The target is a YokE-like PH domain-containing protein from Lactobacillales.

Target sequence: MGLIVQHDEIISLLKKLDIYNGDELIIYVTLKVSQPLYVRMNYLNLDNYIVQGAWLAINDNDIKILPVNQLGKLIDDVSVICQDDIDDFSIKKNLLLYTISIADLKGSVVQFRVSSKVLGNKKHHEDFLKLLNKMR

Starting nanobody, numbered sequentially along the chain: DVQLVESGGGLVQAGGSLRLSCAASDFLFVFAVLYWGRQAPGKGREWVSGISGKDDRTAYASSVKGRFTISRDNAKNTLYLQMNNLKPEDTALYYCAKVMRNSGRKVYWGQGTQVTVSS

Structure prediction before any mutation:
Amino acid sequence: MGLIVQHDEIISLLKKLDIYNGDELIIYVTLKVSQPLYVRMNYLNLDNYIVQGAWLAINDNDIKILPVNQLGKLIDDVSVICQDDIDDFSIKKNLLLYTISIADLKGSVVQFRVSSKVLGNKKHHEDFLKLLNKMR
Amino acid sequence: DVQLVESGGGLVQAGGSLRLSCAASDFLFVFAVLYWGRQAPGKGREWVSGISGKDDRTAYASSVKGRFTISRDNAKNTLYLQMNNLKPEDTALYYCAKVMRNSGRKVYWGQGTQVTVSS
């Protein structure tokens, strides 16, 4: 069990890669177990890795996907989906969890599970509530 | 769950105007491609007008061009259809739709709002 990634660490990686916009909502997501091949198609093509989770950094211009390894640490292989390539970003509530669906214009769809809260990261909950409010 | 809820329909005399609204939720509205469709009694569905998410590019069916205006308010997650110079042939159930274009899959439809134009 590694230390949970904090928002400052995510922002530092985005700044290092020169893709930080300053207005991102940053949330932690997990991959749906029943769809591992589906998730690997276009967004999380990480050869030789078992990817169970990722951070999403979301603004009106793009979606950045920052995968984590099995120890919960960021991987320096960030995917960006620009607004022009986004076909859908939607949410569905299932009992205790939410499902986020992201589709691109090339026909790829990825689905993530999201808890409202992440132990050890209060900023996740703050940003998740802002994201929900943005979709109301 | 993606929700689309139309309102603003009603009975209006020919030559009149109406403004339809579509309240949207559970998706990021700014990314969506949205359109209005209509279905007259005994007829198939007809595409009326569409709007893109990025550039607010608009398109209209020839039968409504110059009379109808589509718009969106991203802050309110609301799609609008301003209908001017209404004709009896505009009588239909009007509904908004969210389309997933290259996913090859779904069109989400609202329940619709009735517009009736009397002569």
């Amino acid at each position: 069990m590694g230390l949970i990634v904090q928002h400052d660490e995510i922002i530092s990686l985005l700044k290092k890669l020169d893709i930080y916009n300053g207005d991102e909502l940053i949330i932690y997501v997990t991959l749906k177990v029943s769809q591992p091949l589906y998730v690997r198609m276009n967004y999380l093509n990480l050869d030789n890795y078992i990817v169970q989770g990722a951070w999403l950094a979301i603004n009106d211009n793009d979606i950045k996907i920052l995968p984590v390894n099995q120890l919960g640490k960021l991987i320096d292989d960030v995917s960006v989906i620009c607004q022009d390539d986004i076909d859908d970003f939607s949410i569905k509530k299932n009992l205790l969890l939410y499902t986020i669906s992201i589709a691109d214009l090339k026909g790829s769809v990825v689905q993530f599970r999201v808890s409202s809260k992440v132990l050890g990261n209060k900023k996740h909950h703050e940003d998740f509530l802002k994201l929900l409010n943005k979709m109301r | 769950d993606v929700q689309l809820v139309e309102s603003g329909g009603g009975l209006v005399q020919a030559g009149g105007s109406l403004r339809l609204s579509c309240a949207a939720s559970d998706f990021l509205f700014v990314f969506a491609v949205l359109y209005w469709g209509r279905q007259a009694p005994g007829k198939g569905r007809e595409w009326v007008s569409g709007i893109s998410g990025k550039d607010d590019r608009t398109a209209y069916a020839s039968s409504v061009k110059g009379r109808f205006t589509i718009s969106r308010d991203n802050a309110k997650n609301t799609l609008y259809l301003q209908m001017n110079n209404l004709k009896p042939e505009d009588t239909a159930l009007y509904y908004c739709a969210k389309v997933m274009r290259n996913s090859g899959r779904k069109v989400y439809w609202g329940q619709g709002t009735q517009v009736t134009v009397s002569s």

All structures and shifts in binding described here are computed predictions, unconfirmed by experiment.

The starting nanobody serves as the template, the best design so far, and the first candidate changes its CDR3 with M to R at position 100 and N to H at position 102. By the model, it is far less likely to bind. In the template, M100 rests against target D88, while N102 hydrogen-bonds to target D87 and the backbone of L105. The candidate has no reliable predicted pose, so what the new side chains do is unknown, and neither is kept.

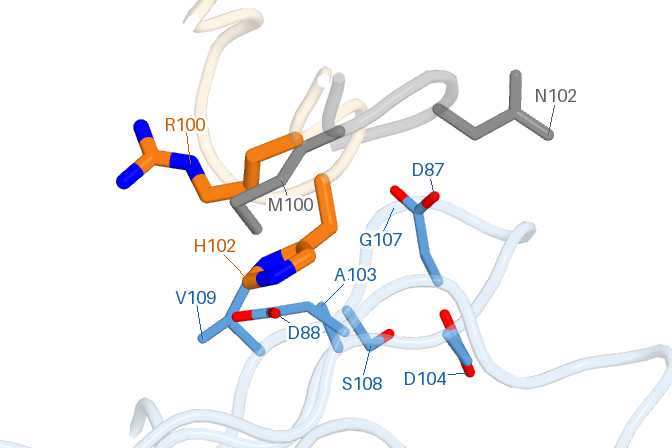
M to R at position 100 and N to H at position 102 are laid onto the template's pose, with old side chains gray, new ones orange and target residues, including D87 and D88, blue. Each close-up shows one of several predicted models, with close polar atoms joined by dashes; the discussion ignores those that don't recur across predictions.

Changing R to W at position 101, also in CDR3, makes predicted binding less likely. The template's R101 hydrogen-bonds to target D87 through its backbone. Tryptophan could in principle do the same, so its bulky ring may be hard to accommodate, although the pose is too uncertain to show this. R101 stays.

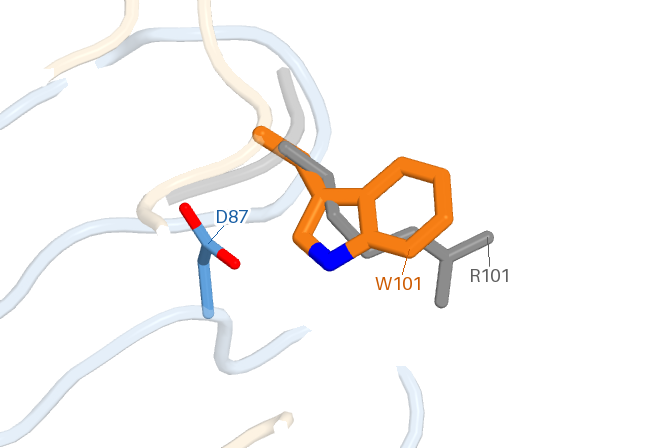
R to W at position 101 is shown beside target D87.

In CDR1, V to Q at position 30 comes with F to R at position 31. The model finds this candidate far less likely to bind. Both original residues touch target D60, and F31 also nestles against target I63, Q83, I86 and F89. No dependable pose emerges, but putting a charge on that largely hydrophobic patch is a plausible cost. The share of each mutation is unknown, and both are dropped.

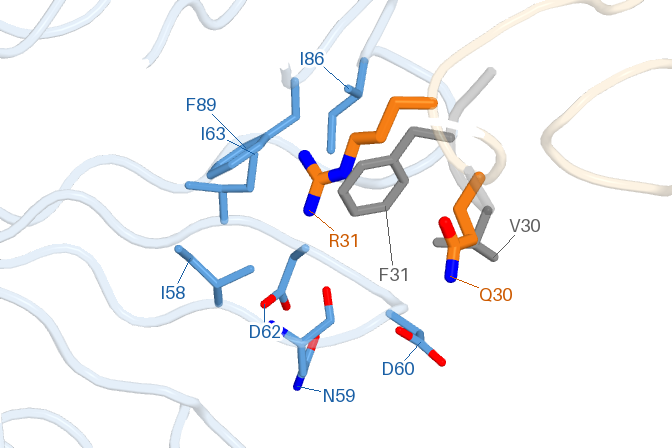
V to Q at position 30 and F to R at position 31 are overlaid on the template's pose near target D60, I63, I86 and F89.

With F to M at position 27 in CDR1 and S to G at position 103 in CDR3, binding is predicted to be much less likely. The template's F27 lies against target S90, and S103 hydrogen-bonds to target D87. The candidate gives up both a flat ring and a hydroxyl, and either loss could matter. Its placement is unresolved, and the template stands.

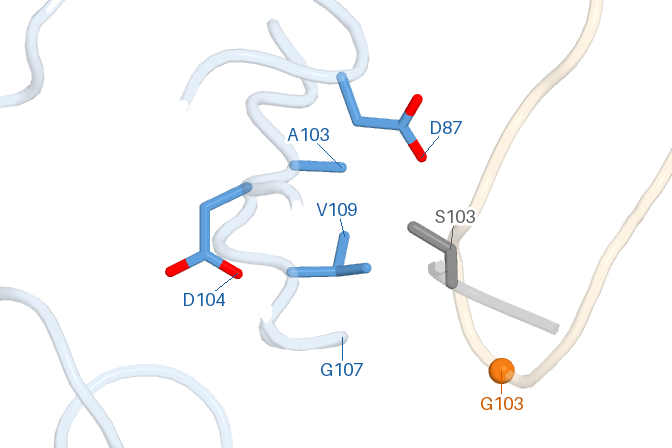
S to G at position 103 is set on the template's pose near target D87, A103 and G107.

The next candidate carries L to F at position 28 and V to T at position 30, and by the model it is far less likely to bind. Binder L28 pairs its backbone with target F89 and tucks its side chain between that residue and the helical L131, K134 and M135. Binder V30 touches target D60. Either a reshaped side chain at 28 or a more polar one at 30 might disturb CDR1, but no trustworthy pose settles it. Neither is retained.

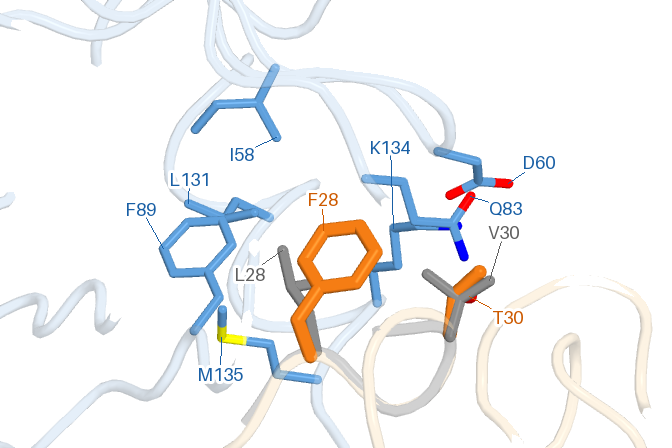
L to F at position 28 and V to T at position 30 appear with target D60, F89, L131, K134 and M135.

Substituting R to Q at position 101 leaves the nanobody about as likely to bind, by the model. Q101 preserves the backbone hydrogen bond to target D87 and adds contact with target L105. A positive charge therefore seems dispensable here, despite the acidic neighbor. With no clear gain, the template keeps R101.

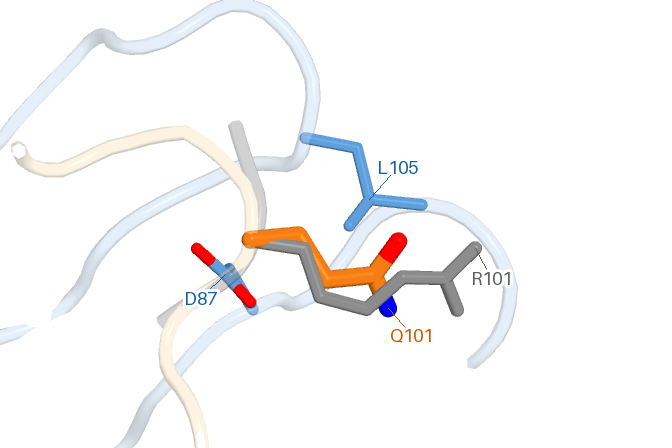
R to Q at position 101 is shown with target D87 and L105.

Combining K to R at position 54 in CDR2 with N to R at position 102 makes modelled binding less likely. Binder K54 touches target Q83 and forms a salt bridge with target D84. Arginine conserves that charge, whereas at 102 it puts a much longer side chain beside the target loop holding L105. The candidate cannot be placed with confidence, so the cause stays open, and it is set aside.

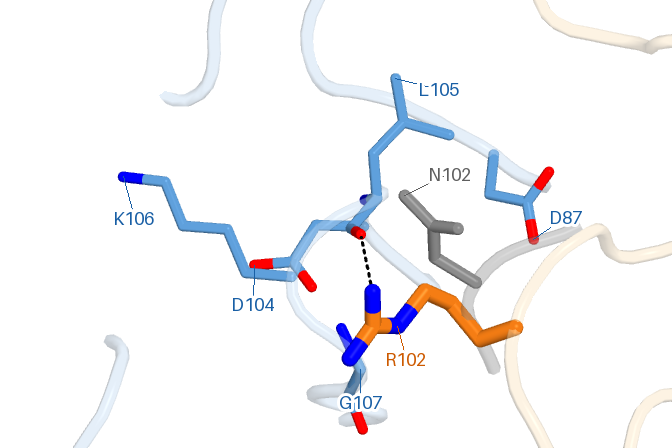
N to R at position 102 appears near target D87, L105 and K106.

Another candidate pairs F to H at position 27 with N to Y at position 102. It is far less likely to bind, according to the model. Histidine offers target S90 a smaller, more polar ring, and tyrosine adds bulk where asparagine meets target L105. Either could weaken the fit, though no firm pose shows how. The template is unchanged.

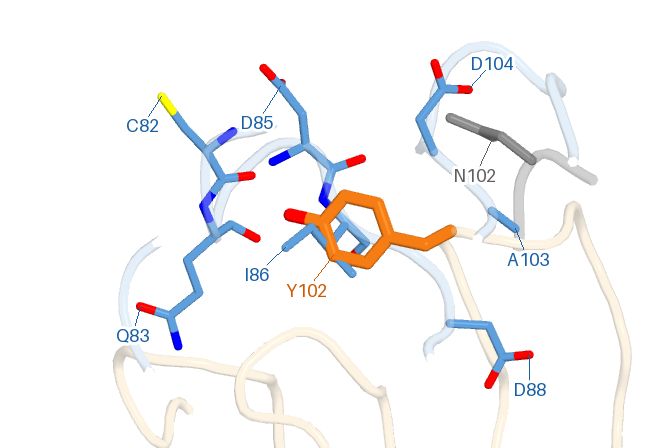
N to Y at position 102 is superimposed on the template's pose, with target I86, D88 and D104 among the residues drawn.

Making G to L at position 53 in CDR2 together with K to G at position 98 in CDR3 leaves binding far less likely in the model. The template's G53 only grazes target Q83, while K98 forms a salt bridge with target D88. Glycine cannot supply that charge pair, and leucine may crowd or strain CDR2. Both ideas are inferences, since the pose is uncertain, and the pair is discarded.

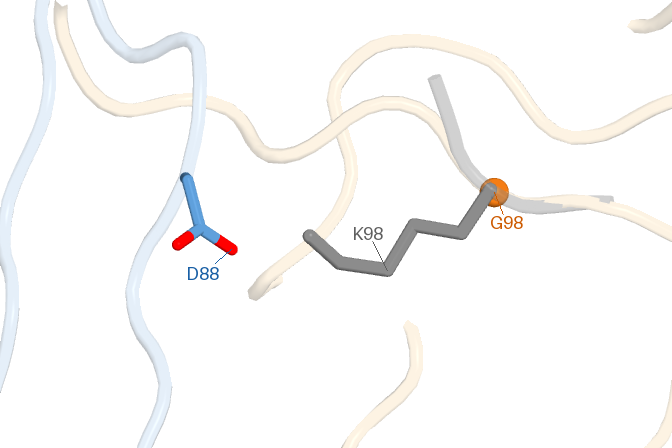
K to G at position 98 is laid onto the template's pose opposite target D88.

For F to I at position 27 with N to V at position 102, the model makes binding much less likely. Both replacements branch close to the backbone, which restricts loop shape. Isoleucine also lacks the ring that meets target S90, and valine's side chain cannot hydrogen-bond to target L105. The new contacts cannot be assigned, and neither mutation goes forward.

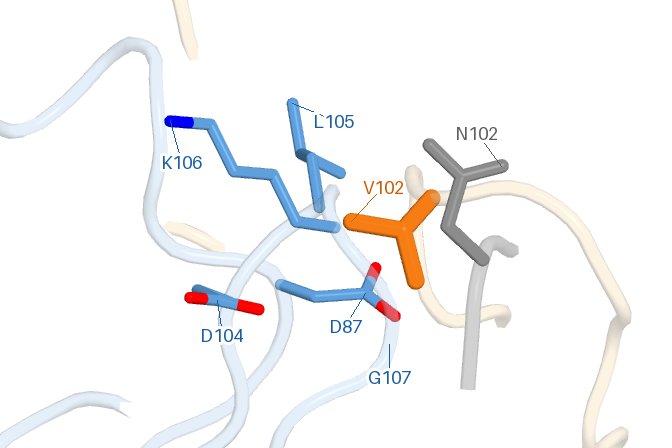
N to V at position 102 is overlaid on the template's pose near target D87 and L105.

The candidate with N to G at position 102 is more likely to bind, by the model. G102 keeps the backbone hydrogen bond to target D87 but gives up the contacts with target L105, and binder S103 loses its hydrogen bond to D87. Those losses do not explain a gain. Glycine may let CDR3 turn more comfortably, and in this design the neighboring R101 makes a salt bridge with target D87, touches L105 and bonds to the backbone of I86. This candidate becomes the template.

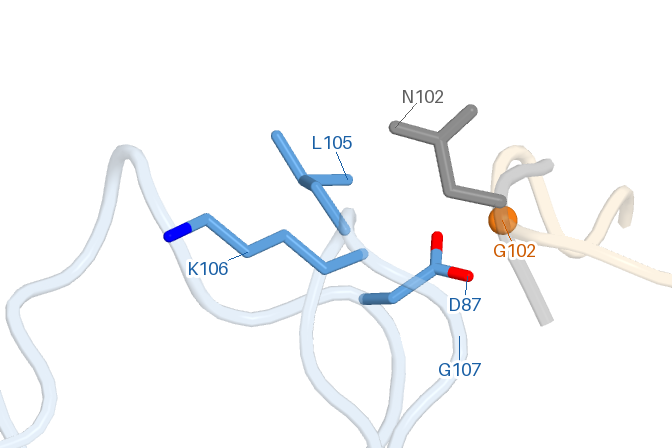
N to G at position 102 is shown with target D87, L105, K106 and G107.

On that template, F to I at position 27 and F to L at position 31 make predicted binding far less likely. The original rings cover target S90 and the patch around target I63, I86 and F89. Both replacements remain hydrophobic, yet no convincing pose results, suggesting that size or aromatic shape matters at one position at least. Both phenylalanines stay.

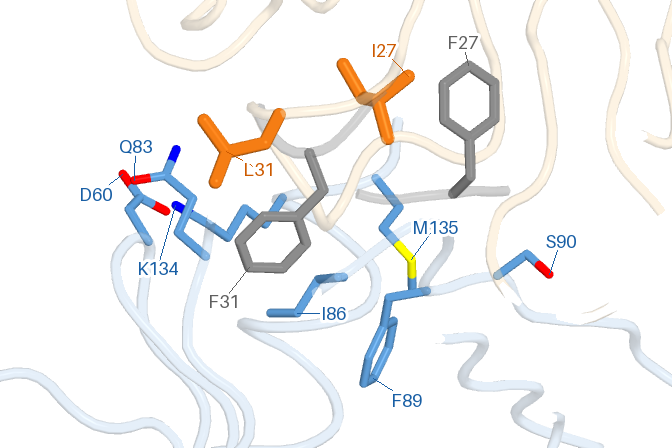
F to I at position 27 and F to L at position 31 are set on the template's pose near target I86, F89 and S90.

Next come D to G at position 26 in CDR1 and G to S at position 102, which the model finds less likely to bind. G26 retains backbone hydrogen bonds with target I91 and M135 but no longer packs against I91. S102 keeps its backbone bond to target D87 and adds one from its side chain. Lost packing or altered loop flexibility may outweigh that addition, so an extra hydrogen bond is no guarantee of progress. The template holds.

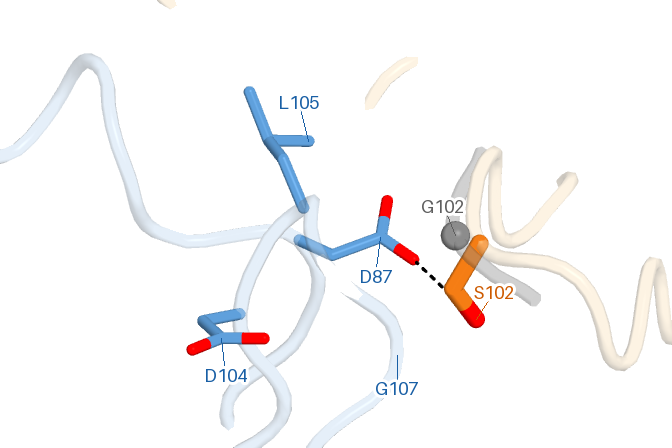
G to S at position 102 appears beside target D87, D104 and L105.

A candidate with F to Y at position 31 and R to K at position 101 is less likely to bind, by the model. Y31 preserves the ring's contacts and hydrogen-bonds to the backbone of target N59 and D62. K101 keeps only the backbone bond to target D87, losing the salt bridge and the contacts with target I86 and L105. Those losses, or the cost of stripping water from the tyrosine hydroxyl, could be responsible. Neither mutation is adopted.

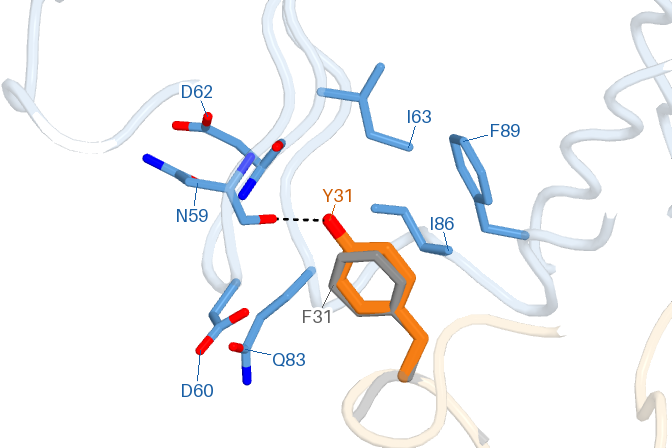
F to Y at position 31 is shown among target N59, D62, I63, I86 and F89.

Introducing L to W at position 28 and M to L at position 100 makes modelled binding more likely. W28 keeps the backbone pairing with target F89 and the packing against F89, L131 and K134. It also reaches target I58 and N59 and hydrogen-bonds to D60, as suits a broad ring with an NH donor. L100 touches target D87 as well as D88. The gain belongs to the pair, and both enter the template.

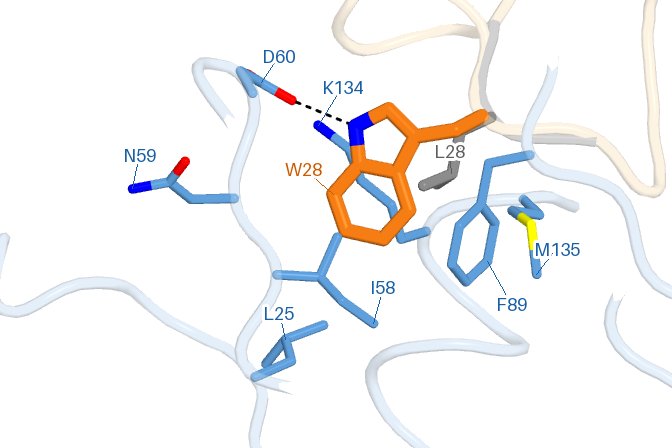
L to W at position 28 appears with target I58, N59, D60, F89 and K134.

In this background, R to Q at position 101 leaves the predicted likelihood of binding about the same. Glutamine forfeits the salt bridge with target D87 but maintains the backbone bond to it and the contact with target L105. The salt bridge apparently adds little, perhaps because water competes for both charges. R101 remains.

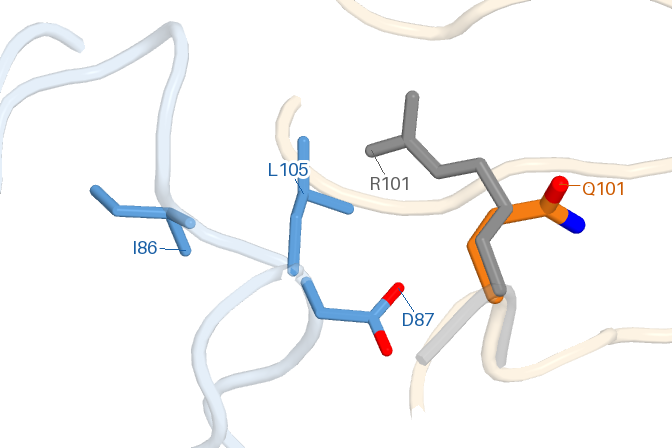
R to Q at position 101 is drawn with target I86, D87 and L105.

Within CDR3, S to Q at position 103 and R to G at position 105 give a candidate that the model finds more likely to bind. Binder S103 only brushes target D87, A103, G107 and V109, and Q103 is similarly peripheral. Binder position 105 makes no lasting target contact before or after. The contacts do not explain the gain, which might come from the loop's own shape. Both mutations join the template.

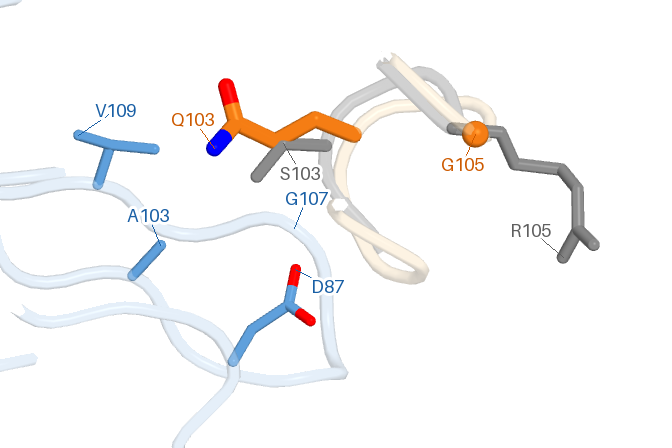
S to Q at position 103 and R to G at position 105 are shown with target D87, A103, G107 and V109.

Changing F to W at position 27 makes the nanobody far less likely to bind, by the model. F27 sits against target S90, whereas the W27 candidate has no well-defined pose. This single mutation suggests that aromatic character alone is insufficient: a larger ring may disturb the backbone pairing of binder residues 26 and 28 with the target strand. F27 is retained.

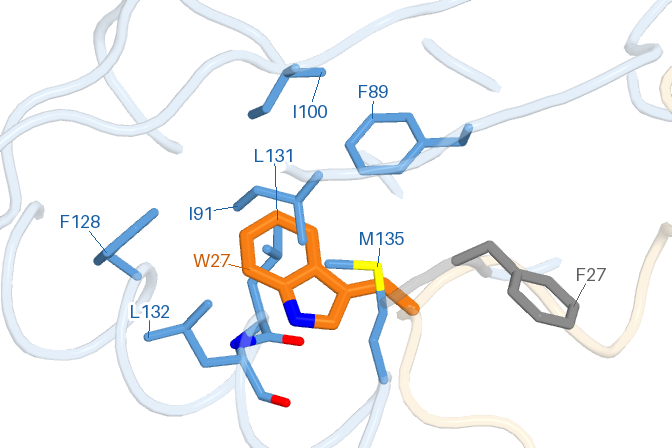
F to W at position 27 is laid onto the template's pose near target F89, I91, L131 and M135.

The best design overall carries L to W at position 28, M to L at position 100, N to G at position 102, S to Q at position 103 and R to G at position 105. By the model, it is far more likely to bind than the starting nanobody, and its interface is predicted with confidence.

Final sequence: DVQLVESGGGLVQAGGSLRLSCAASDFWFVFAVLYWGRQAPGKGREWVSGISGKDDRTAYASSVKGRFTISRDNAKNTLYLQMNNLKPEDTALYYCAKVLRGQGGKVYWGQGTQVTVSS

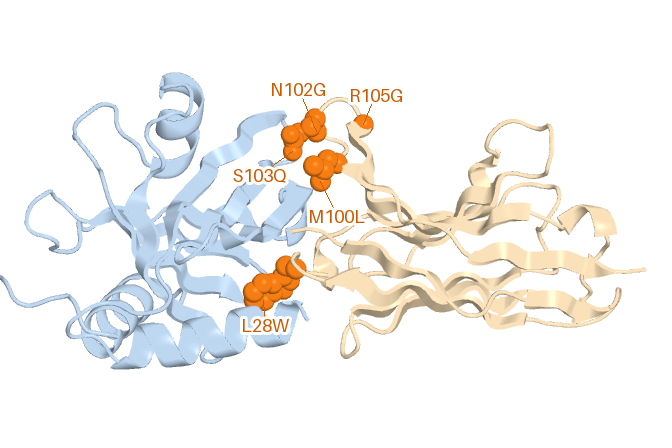
The whole final complex shows the target in pale blue and the binder in pale orange, with side chains that differ from the start as orange spheres.

The predictions favor a binder that pairs its backbone with the target strand at F89 and I91, here through binder D1, D26 and W28, while framework N77 bonds to the backbone of target K134 and R136. In CDR1, they favor phenylalanine at 27 against target S90, tryptophan at 28 spanning the target helix and the D60 loop, and phenylalanine at 31 on the hydrophobic patch. The support for W28 comes only jointly with L100.

At the target's acidic D87 and D88, the favored CDR3 offers a lysine charge at 98, leucine packing at 100 and backbone hydrogen bonds from 101 and 102. Arginine and glutamine serve about equally at 101, glycine is preferred at 102, and Q103 with G105 helps for reasons the contacts leave unclear. The predictions argue most directly against tryptophan at 27 or 101. From paired mutations only, they also caution against other replacements of F27 or F31, removing K98, and placing large or branched side chains at 102.